# Editing a minibinder against a deoxynucleoside kinase domain

The target was a deoxynucleoside kinase domain-containing protein from bdelloid rotifers. Its binding site comprised the strands at the edge of a β-sheet and the surrounding helices and loops.

Target sequence: MLYNDPHRWGFTFQANAQMSLAKLHQQPAKAPVKVMERSIYSARYCFVENLYKNKILQPVEYEILKDCFEVLVSNDSCHLDLIVYLRTSPETCLERIKTRNRPEEHSITLDYLYQLHECHEQWLSSETRTMKTPVLIIDADQTREHVYSETNTHLINLASC

The starting 63-residue binder: MKKPVQVEIVDLDSEVLPFFSHASFFDLDDYELMFKIFGSFGMTDEEILEILENIEKIMKKRN

Co-folded model of the target and the binder:
């Protein structure tokens, strides 16, 4: 359905994703730290933007998704306290894709990985980013010991602010 | 627990599929998600739990 006709279903999928993520933000946490793999902000700044840049979303569809996003995030339940960005270079991503050899990933190109990387850099690394939420940018090209050490260092530095 | 610390983990390496990716919208097991992501780097359960405790402590103090 979506894979066969993205121009027809792209808006529907993103509208459903916005509502589902808003509901996920509203769910009671089972632990003091509520962890999400993606948030409503990911959907807005990465997925919706990518579909619009690739002409999958019509201008009116894009405006509707932006307007709905603004309404949803005005609710305090959608607030994020922290974003941990595990930054992996497009080249490292491609190498890991080839090594793990998942069938659904066989068609992924380096050009696509650069597009995806650029969207995330603009959302999370740009000095003009619109969110006030702290972002910990971790070099995920590195080994486990480096990622562990860097994450703790960034958390300690965040505490000093 | 009035207000949990809400954290998003953005891991491009694990979610590189095209804009058709469904990302785990309903993954509600916060610790299992942390173990999935950071465990892929080979972190031990103890290291992952320490990171979670530090996030809670630091972010609650800031909020």
């Amino acid at each position: 359905m979506l894979y066969n006709d993205p121009h027809r279903w792209g808006f529907t999928f993103q509208a459903n994703a916005q509502m589902s993520l808003a509901k996920l933000h509203q769910q009671p946490a089972k632990a003091p730290v509520k962890v999400m793999e993606r948030s409503i902000y990911s959907a807005r700044y990465c997925f919706v933007e990518n579909l619009y840049k690739n002409k999958i979303l019509q201008p009116v569809e894009y405006e509707i998704l932006k307007d709905c996003f603004e309404v949803l995030v005005s609710n305090d339940s959608c607030h994020l306290d922290l974003i941990v960005y595990l930054r992996t270079s497009p080249e490292t991503c491609l190498e890991r894709i080839k090594t793990r050899n998942r069938p659904e990933e066989h068609s992924i190109t380096l050009d696509y990985l650069y597009q995806l990387h650029e969207c995330h850099e603009q959302w999370l690394s740009s000095e003009t980013r619109t969110m006030k939420t702290p972002v910990l940018i971790i070099d995920a090209d590195q080994t486990r010991e480096h990622v562990y050490s860097e994450t703790n260092t960034h958390l300690i530095n965040l505490a000093s602010c | 627990m009035k207000k949990p610390v809400q954290v998003e983990i953005v891991d491009l390496d694990s979610e590189v599929l095209p804009f058709f990716s469904h990302a785990s919208f309903f993954d509600l097991d916060d610790y299992e998600l942390m173990f999935k992501i950071f465990g892929s780097f080979g972190m031990t359960d103890e290291e992952i739990l320490e990171i979670l405790e530090n996030i809670e402590k630091i972010m609650k103090k800031r909020n």

Binder residues 5–10 formed a strand that paired with target strands on both sides, around Lys34 and Val84. The binder's first helix lay near the target's Arg96 and Tyr112, its second crossed Val35 and Leu86, and its third followed the target helix bearing Tyr148 and Leu155.

Nothing here was made or tested; all structures and outcomes were computed. Each round edited the incumbent, the best design so far, and was judged against it.

## Round 1: I55W and E56W

With I55W and E56W, the binder ended up with about the same predicted binding. In its third helix, Ile55 had touched the target's Val33, Leu82 and Leu155, and Glu56 had touched Pro32 and Val33. The variant could not be placed reliably, so how the tryptophans fitted remained unknown. The incumbent stayed.

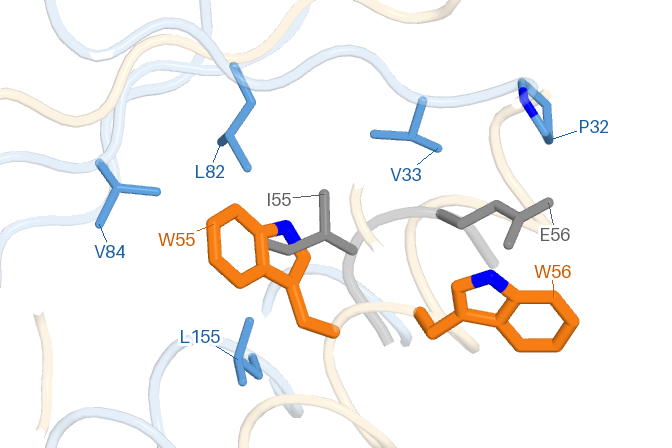
I55W and E56W near the target's Pro32, Val33 and Leu155, with old side chains gray, new ones orange and target residues blue. Dashes in these pictures mark polar contacts in a single prediction; only those that persist from model to model count as bonds in the text.

## Round 2: M1R and Q6L

For M1R with Q6L, predicted binding was essentially unchanged, and neither was kept. Binder position 1 made no lasting contact either way. In the strand, Leu6 lost glutamine's hydrogen bonds to the backbone of the target's Ser77 and His79, but preserved main-chain pairing with Asp81 and Leu82, which may have mattered more.

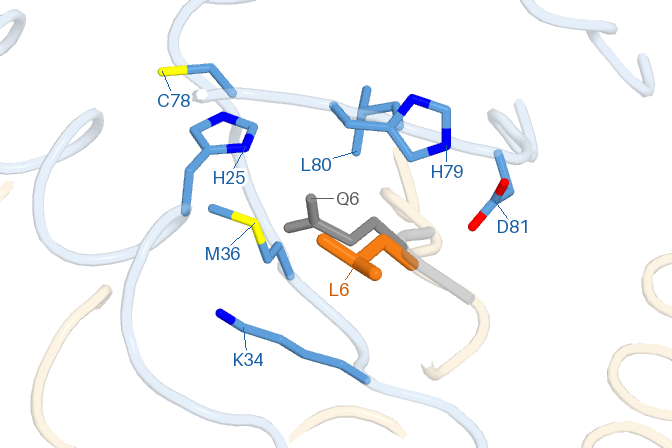
Q6L beside the target's Lys34, His79, Leu80 and Asp81.

## Round 3: E8N and L28V

After E8N and L28V, predicted affinity held, and the incumbent remained. Like Glu8, the binder's Asn8 hydrogen-bonded to the target's Ser39 and Ser42, and it added bonds to the backbone of Met36 and Glu37. A neutral amide apparently sufficed at this polar spot. Binder loop position 28 had no consistent partner before or after.

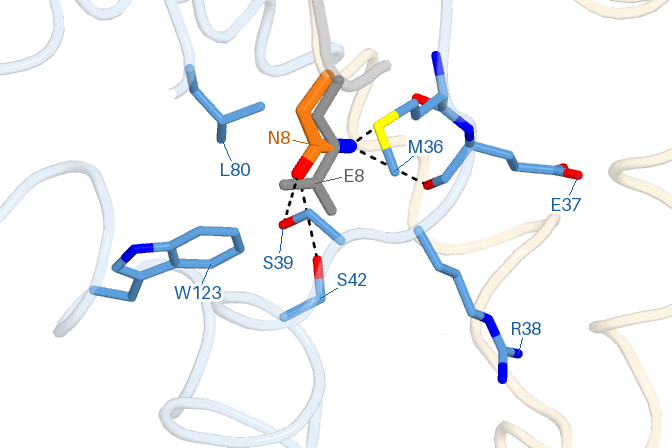
E8N among the target's Met36, Glu37, Ser39 and Ser42.

## Round 4: P18A and F41Y

Relative to the incumbent, P18A and F41Y raised predicted affinity, and both were carried forward. In the binder's first helix, Pro18 had rested against the target's Tyr112, whereas Ala18 only grazed Arg38. In the second, Tyr41 retained phenylalanine's contacts with the target's Leu86, Ala140 and Val147. Removing proline may have eased the helix, but neither edit was tried alone.

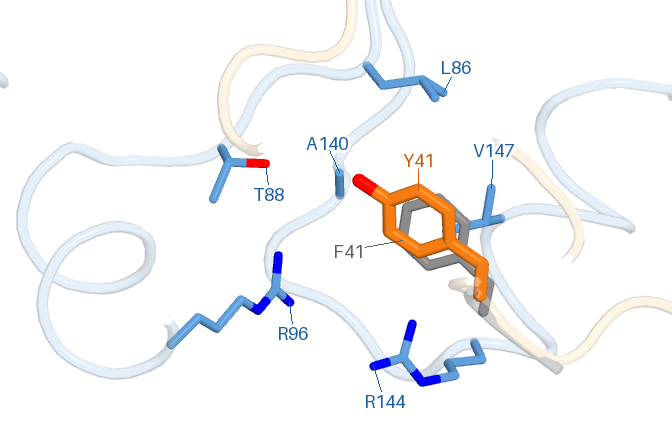
F41Y near the target's Leu86, Ala140 and Val147.

## Round 5: V5S and F19Q

With V5S and F19Q present, modelled binding appeared enhanced, and this became the incumbent. The binder's Ser5 lost valine's contact with the target's Val33 but kept the strand pairing. The binder's Phe19 had touched target residues Phe47 and Tyr112; Gln19 met Phe47 and Leu51 and hydrogen-bonded to Asn50. An amide may have suited this partly polar patch, though the credit could not be divided.

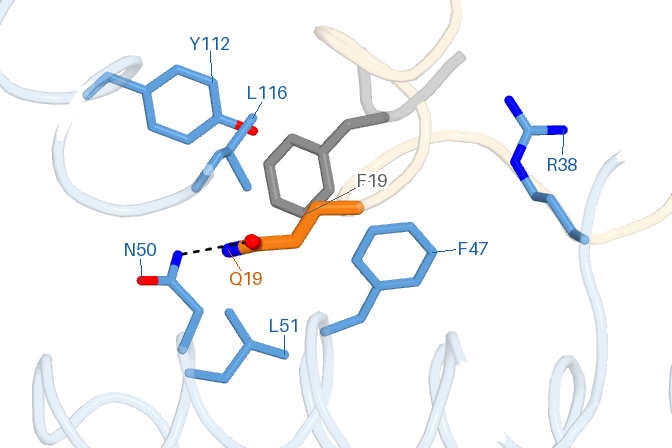
F19Q near the target's Phe47, Asn50, Leu51 and Tyr112.

## Round 6: L17F and F38L

The L17F and F38L variant was predicted to be much the weaker binder and was discarded. The binder's Leu17 had contacted the target's Glu104, Glu105 and Ile108, while Phe17 met Arg102 instead. In the second helix, Leu38 scarcely reached the target's Leu86, which Phe38 had covered. Lost hydrophobic packing at either place could have been responsible.

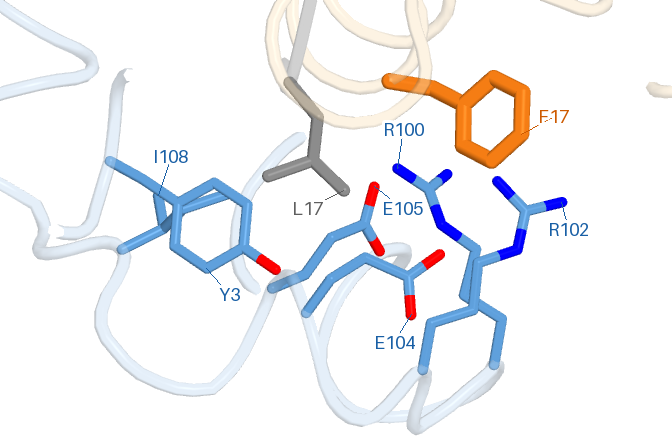
L17F near the target's Arg102, Glu104, Glu105 and Ile108.

## Round 7: F20I and S21D

F20I and S21D left the binder with roughly the same predicted binding and were not retained. At the end of its first helix, Phe20 had touched the target's Leu2, Tyr3 and Tyr112, of which Ile20 kept only Tyr3. Asp21 lost serine's glancing contacts. These interactions seemed to contribute little.

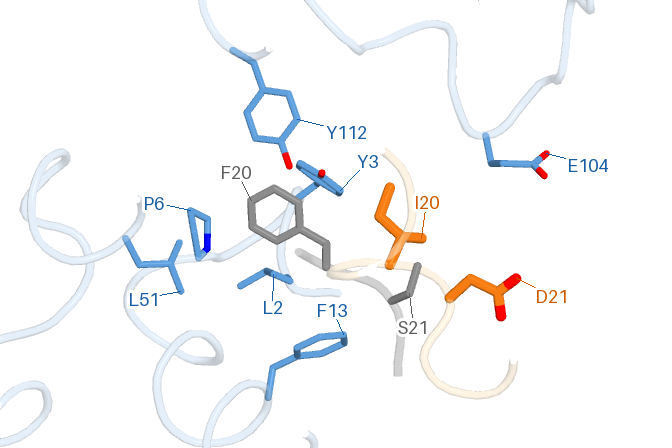
F20I and S21D near the target's Leu2, Tyr3, Phe13 and Tyr112.

## Round 8: L33I

For L33I alone, predicted binding improved, and the edit was kept. Both side chains reached from the binder's second helix to the target's Val35, Met36 and Glu37. The binder's Met34 gained contact with Val35 as its Ile9 lost it. Isoleucine's β-branched shape may have fitted the strand better, but the contacts gave no clear explanation.

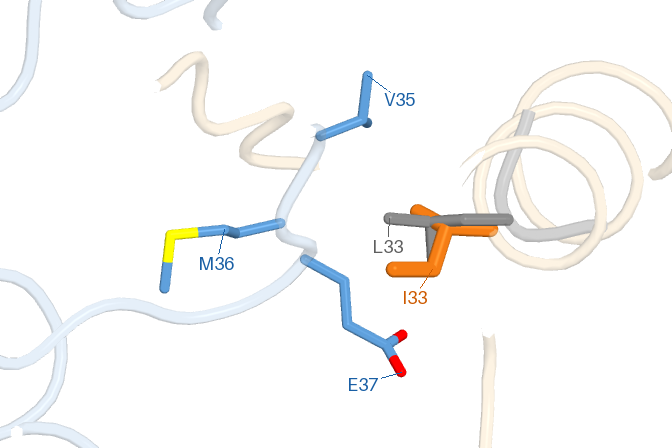
L33I against the target's Val35, Met36 and Glu37.

## Round 9: E8D and I55S

As a result of E8D and I55S, predicted affinity fell sharply, and the pair was rejected. The binder's Glu8 had bonded to the target's Ser39 and Ser42, and its Ile55 had leaned on Leu155. No trustworthy placement emerged, so any reason was tentative. Serine may have removed needed hydrophobic bulk. Aspartate's shortness alone was an unlikely cause, since the similarly short asparagine had been tolerated.

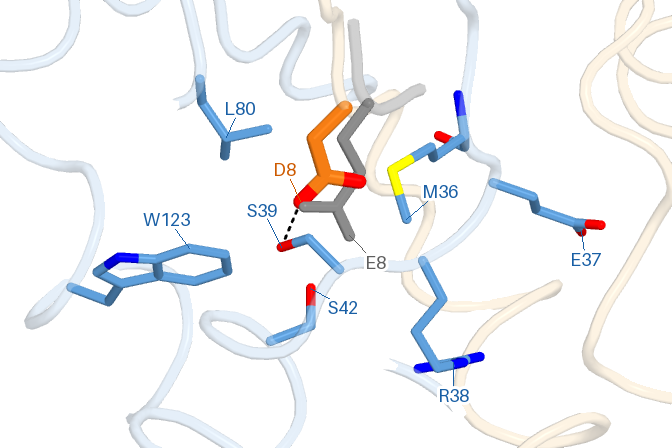
E8D near the target's Arg38, Ser39 and Ser42.

## Round 10: D11N and F25D

D11N and F25D kept predicted affinity at the incumbent's level and were set aside. Just after the binder's strand, Asn11 touched the target's Leu86 as aspartate had. In a binder loop, Asp25 only brushed the target's Glu37 and Arg38, where Phe25 had rested. The ring appeared dispensable.

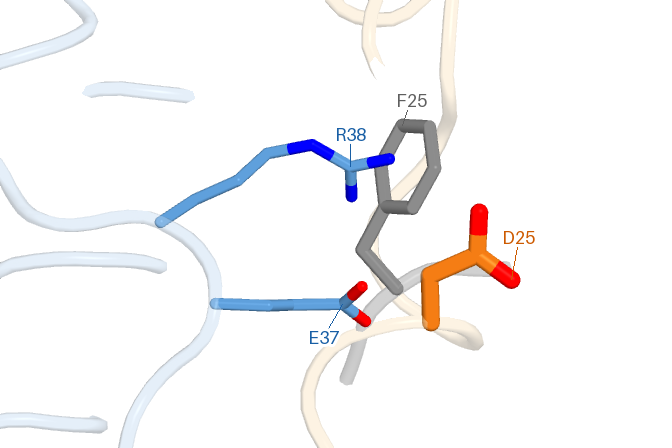
F25D beside the target's Glu37 and Arg38.

## Round 11: S21R

In the presence of S21R, modelled binding appeared diminished, so serine stayed. The binder's Ser21 had grazed the target's Phe13, and Arg21 grazed both Phe13 and Tyr3. The binder's Val16 also lost the target's Ile97. A long, positive side chain may have disturbed the first helix, though such faint contacts explained little.

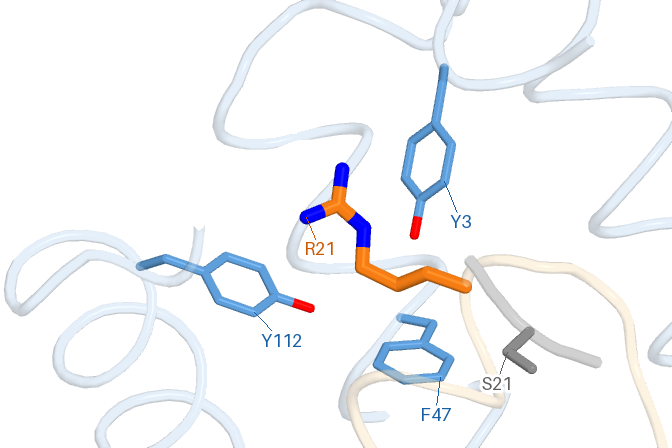
S21R with the target's Tyr3, Phe47 and Tyr112, the old binder overlaid on the new pose.

## Round 12: F25E

The F25E variant was predicted to be neither stronger nor weaker, and Phe25 remained. The binder's Glu25 exchanged the ring's packing against the target's Glu37 and Arg38 for a salt bridge to Arg38. Salt bridges carry a cost in displaced water, which may be why this one brought no net gain.

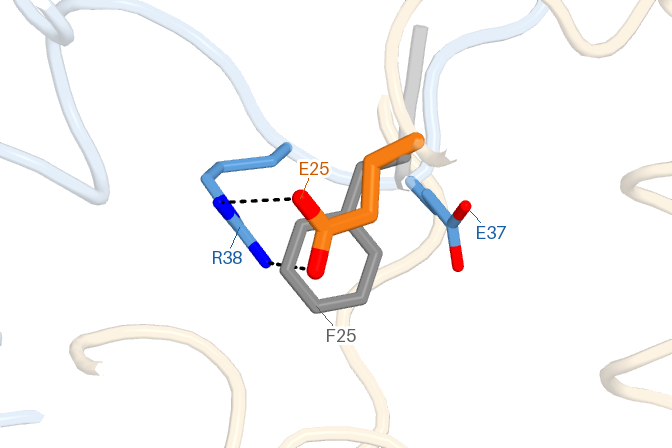
F25E next to the target's Glu37 and Arg38.

## Round 13: H22D and Y41H

With H22D and Y41H, predicted binding ended up about where it began, and neither was adopted. The binder's Asp22 loosened histidine's contact with the target's Phe13. Its His41 only skimmed the target's Leu86 and Ala140, which tyrosine had pressed against. A smaller ring seemed acceptable, at least in this pairing.

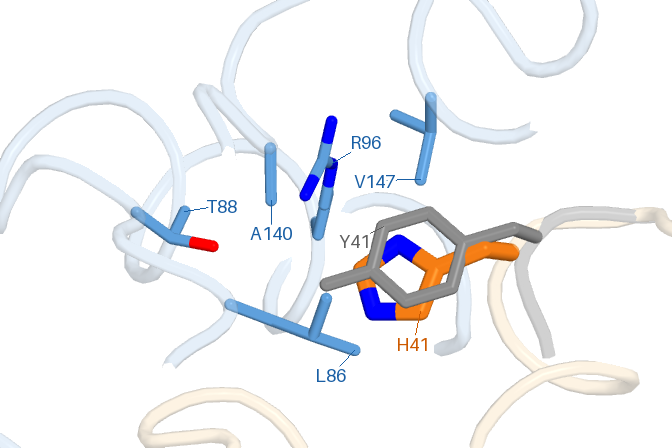
Y41H near the target's Leu86, Thr88, Arg96 and Ala140.

## Round 14: E15D and E47S

For E15D with E47S, predicted binding weakened, and both were dropped. The binder's Glu15 had made only light contacts, whereas Asp15 sat close to the target's like-charged Glu37. In the third helix, Ser47 still touched the target's Tyr148 but lost glutamate's salt bridge to Arg144. Either electrostatic change could have accounted for the decline.

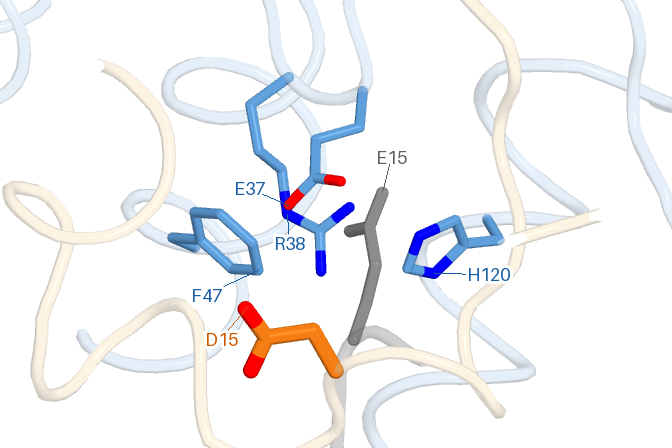
E15D near the target's Glu37, Arg38, Phe47 and His120.

## Round 15: D13E and M43L

Following D13E and M43L, predicted affinity increased, and both entered the incumbent. The binder's Asp13 had formed a salt bridge with the target's Arg100; the longer Glu13 bridged both Arg96 and Arg100. In the loop before the third helix, Leu43 kept methionine's contacts with the target's Arg144, Val147 and Tyr148. Better reach toward the arginines was plausible, but leucine may also have contributed.

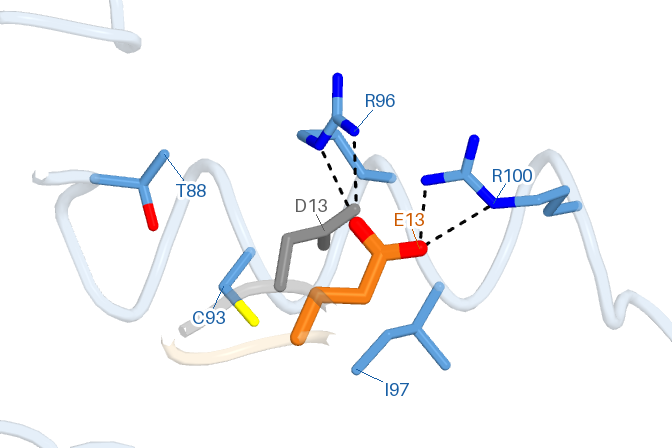
D13E facing the target's Arg96 and Arg100.

## Round 16: Q19L and L43M

Against the incumbent, Q19L and L43M lowered predicted affinity and were not kept. The binder's Gln19 by then touched only the target's Phe47, and Leu19 added Leu51. Restoring Met43 changed none of that position's partners, while the binder's Glu13 lost its salt bridge to the target's Arg100. Both edits moved back toward earlier chemistry, so neither could be singled out.

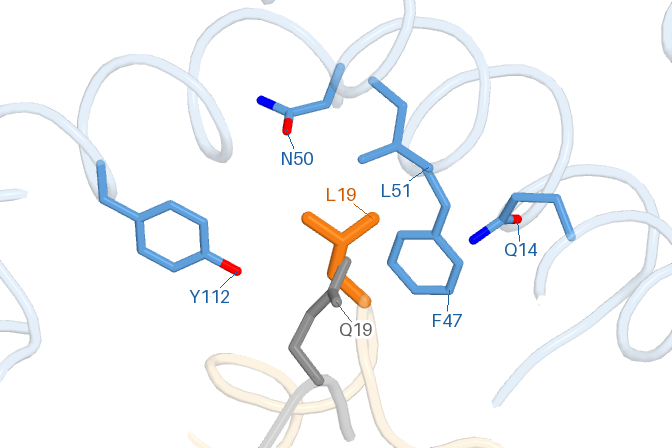
Q19L near the target's Phe47, Asn50 and Leu51.

## Round 17: S24A

With S24A, modelled binding appeared unaffected, and the incumbent stood. The binder's loop residue Ser24 had no regular partner, while Ala24 touched the target's Arg38. Meanwhile, the binder's Phe26 lost the target's Leu21, perhaps offsetting that small addition.

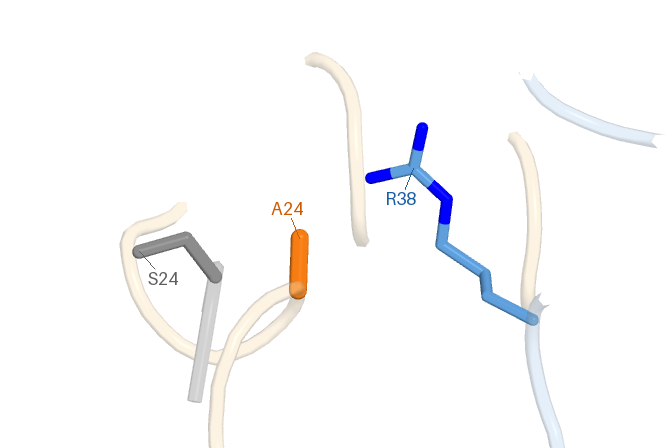
S24A beside the target's Arg38.

## Round 18: L12M and L17W

The L12M and L17W variant was the weaker binder by prediction and was rejected. The binder's Leu12 had nestled among the target's Cys93, Leu113, Leu116 and His117. Met12 kept Leu116 but shifted toward Tyr85 and Thr88, forming a backbone hydrogen bond with Leu86. The binder's Leu17 had by then no stable partner, whereas Trp17 touched the target's Glu104 and hydrogen-bonded to Glu105. These additions may not have repaid the loss of leucine's fit, or of the contacts that the binder's Ser40 and Tyr41 had made with the target's Arg96.

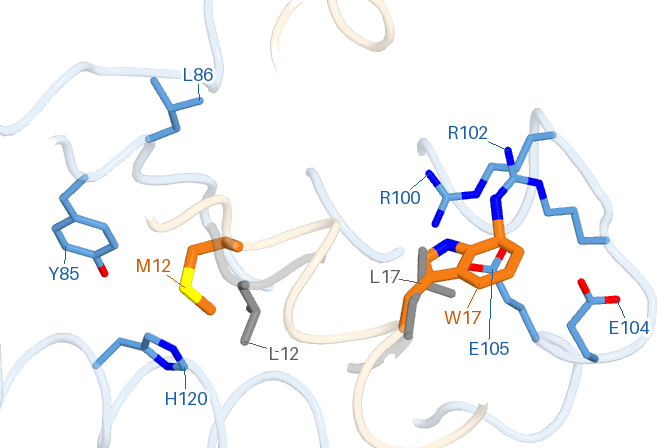
L12M and L17W near the target's Tyr85, Leu86, Glu104 and Glu105.

## The resulting design

The best design came from round 15 and carried V5S, D13E, P18A, F19Q, L33I, F41Y and M43L. It was predicted to bind far better than the start, with a confidently modelled interface.

Final sequence: MKKPSQVEIVDLESEVLAQFSHASFFDLDDYEIMFKIFGSYGLTDEEILEILENIEKIMKKRN

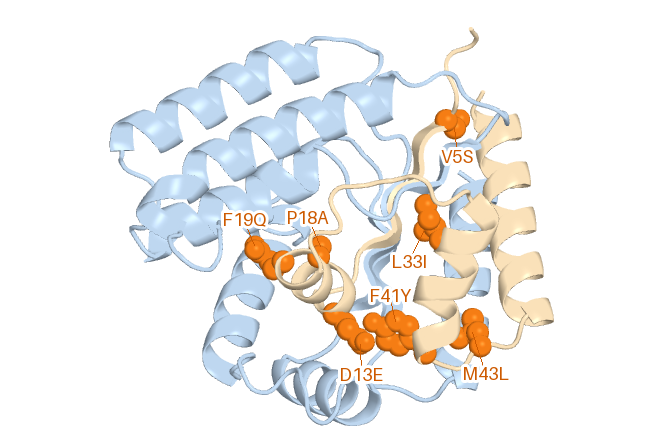
The whole final complex, with the target pale blue, the binder pale orange and side chains that differ from the start as orange spheres.

## What this target wants

The predictions favored a binder whose residues 5–10 paired with the target's strands, with glutamate or asparagine at position 8 to bond with the target's Ser39 and Ser42. Hydrophobic side chains flanked this pairing: the binder's Leu12 by the target's Leu113 and Leu116, Ile33 on Val35, Phe38 and Tyr41 over Leu86, Leu43 by Val147, and Ile55 on Leu155. Binder glutamates at 13 and 47 answered the target's Arg96, Arg100 and Arg144. Ser5, Ala18 and Gln19 also belonged to the favored binder, although among the retained edits only L33I improved predicted binding in isolation.

The predictions argued directly against arginine at binder position 21. Less certainly, because the edits came in pairs, they disfavored large aromatics at 17, smaller side chains at 38 and 55, methionine at 12, leucine at 19, aspartate at 8 or 15, and loss of the acid at 47. New contacts from binder loop positions 24 and 25 brought no predicted advantage.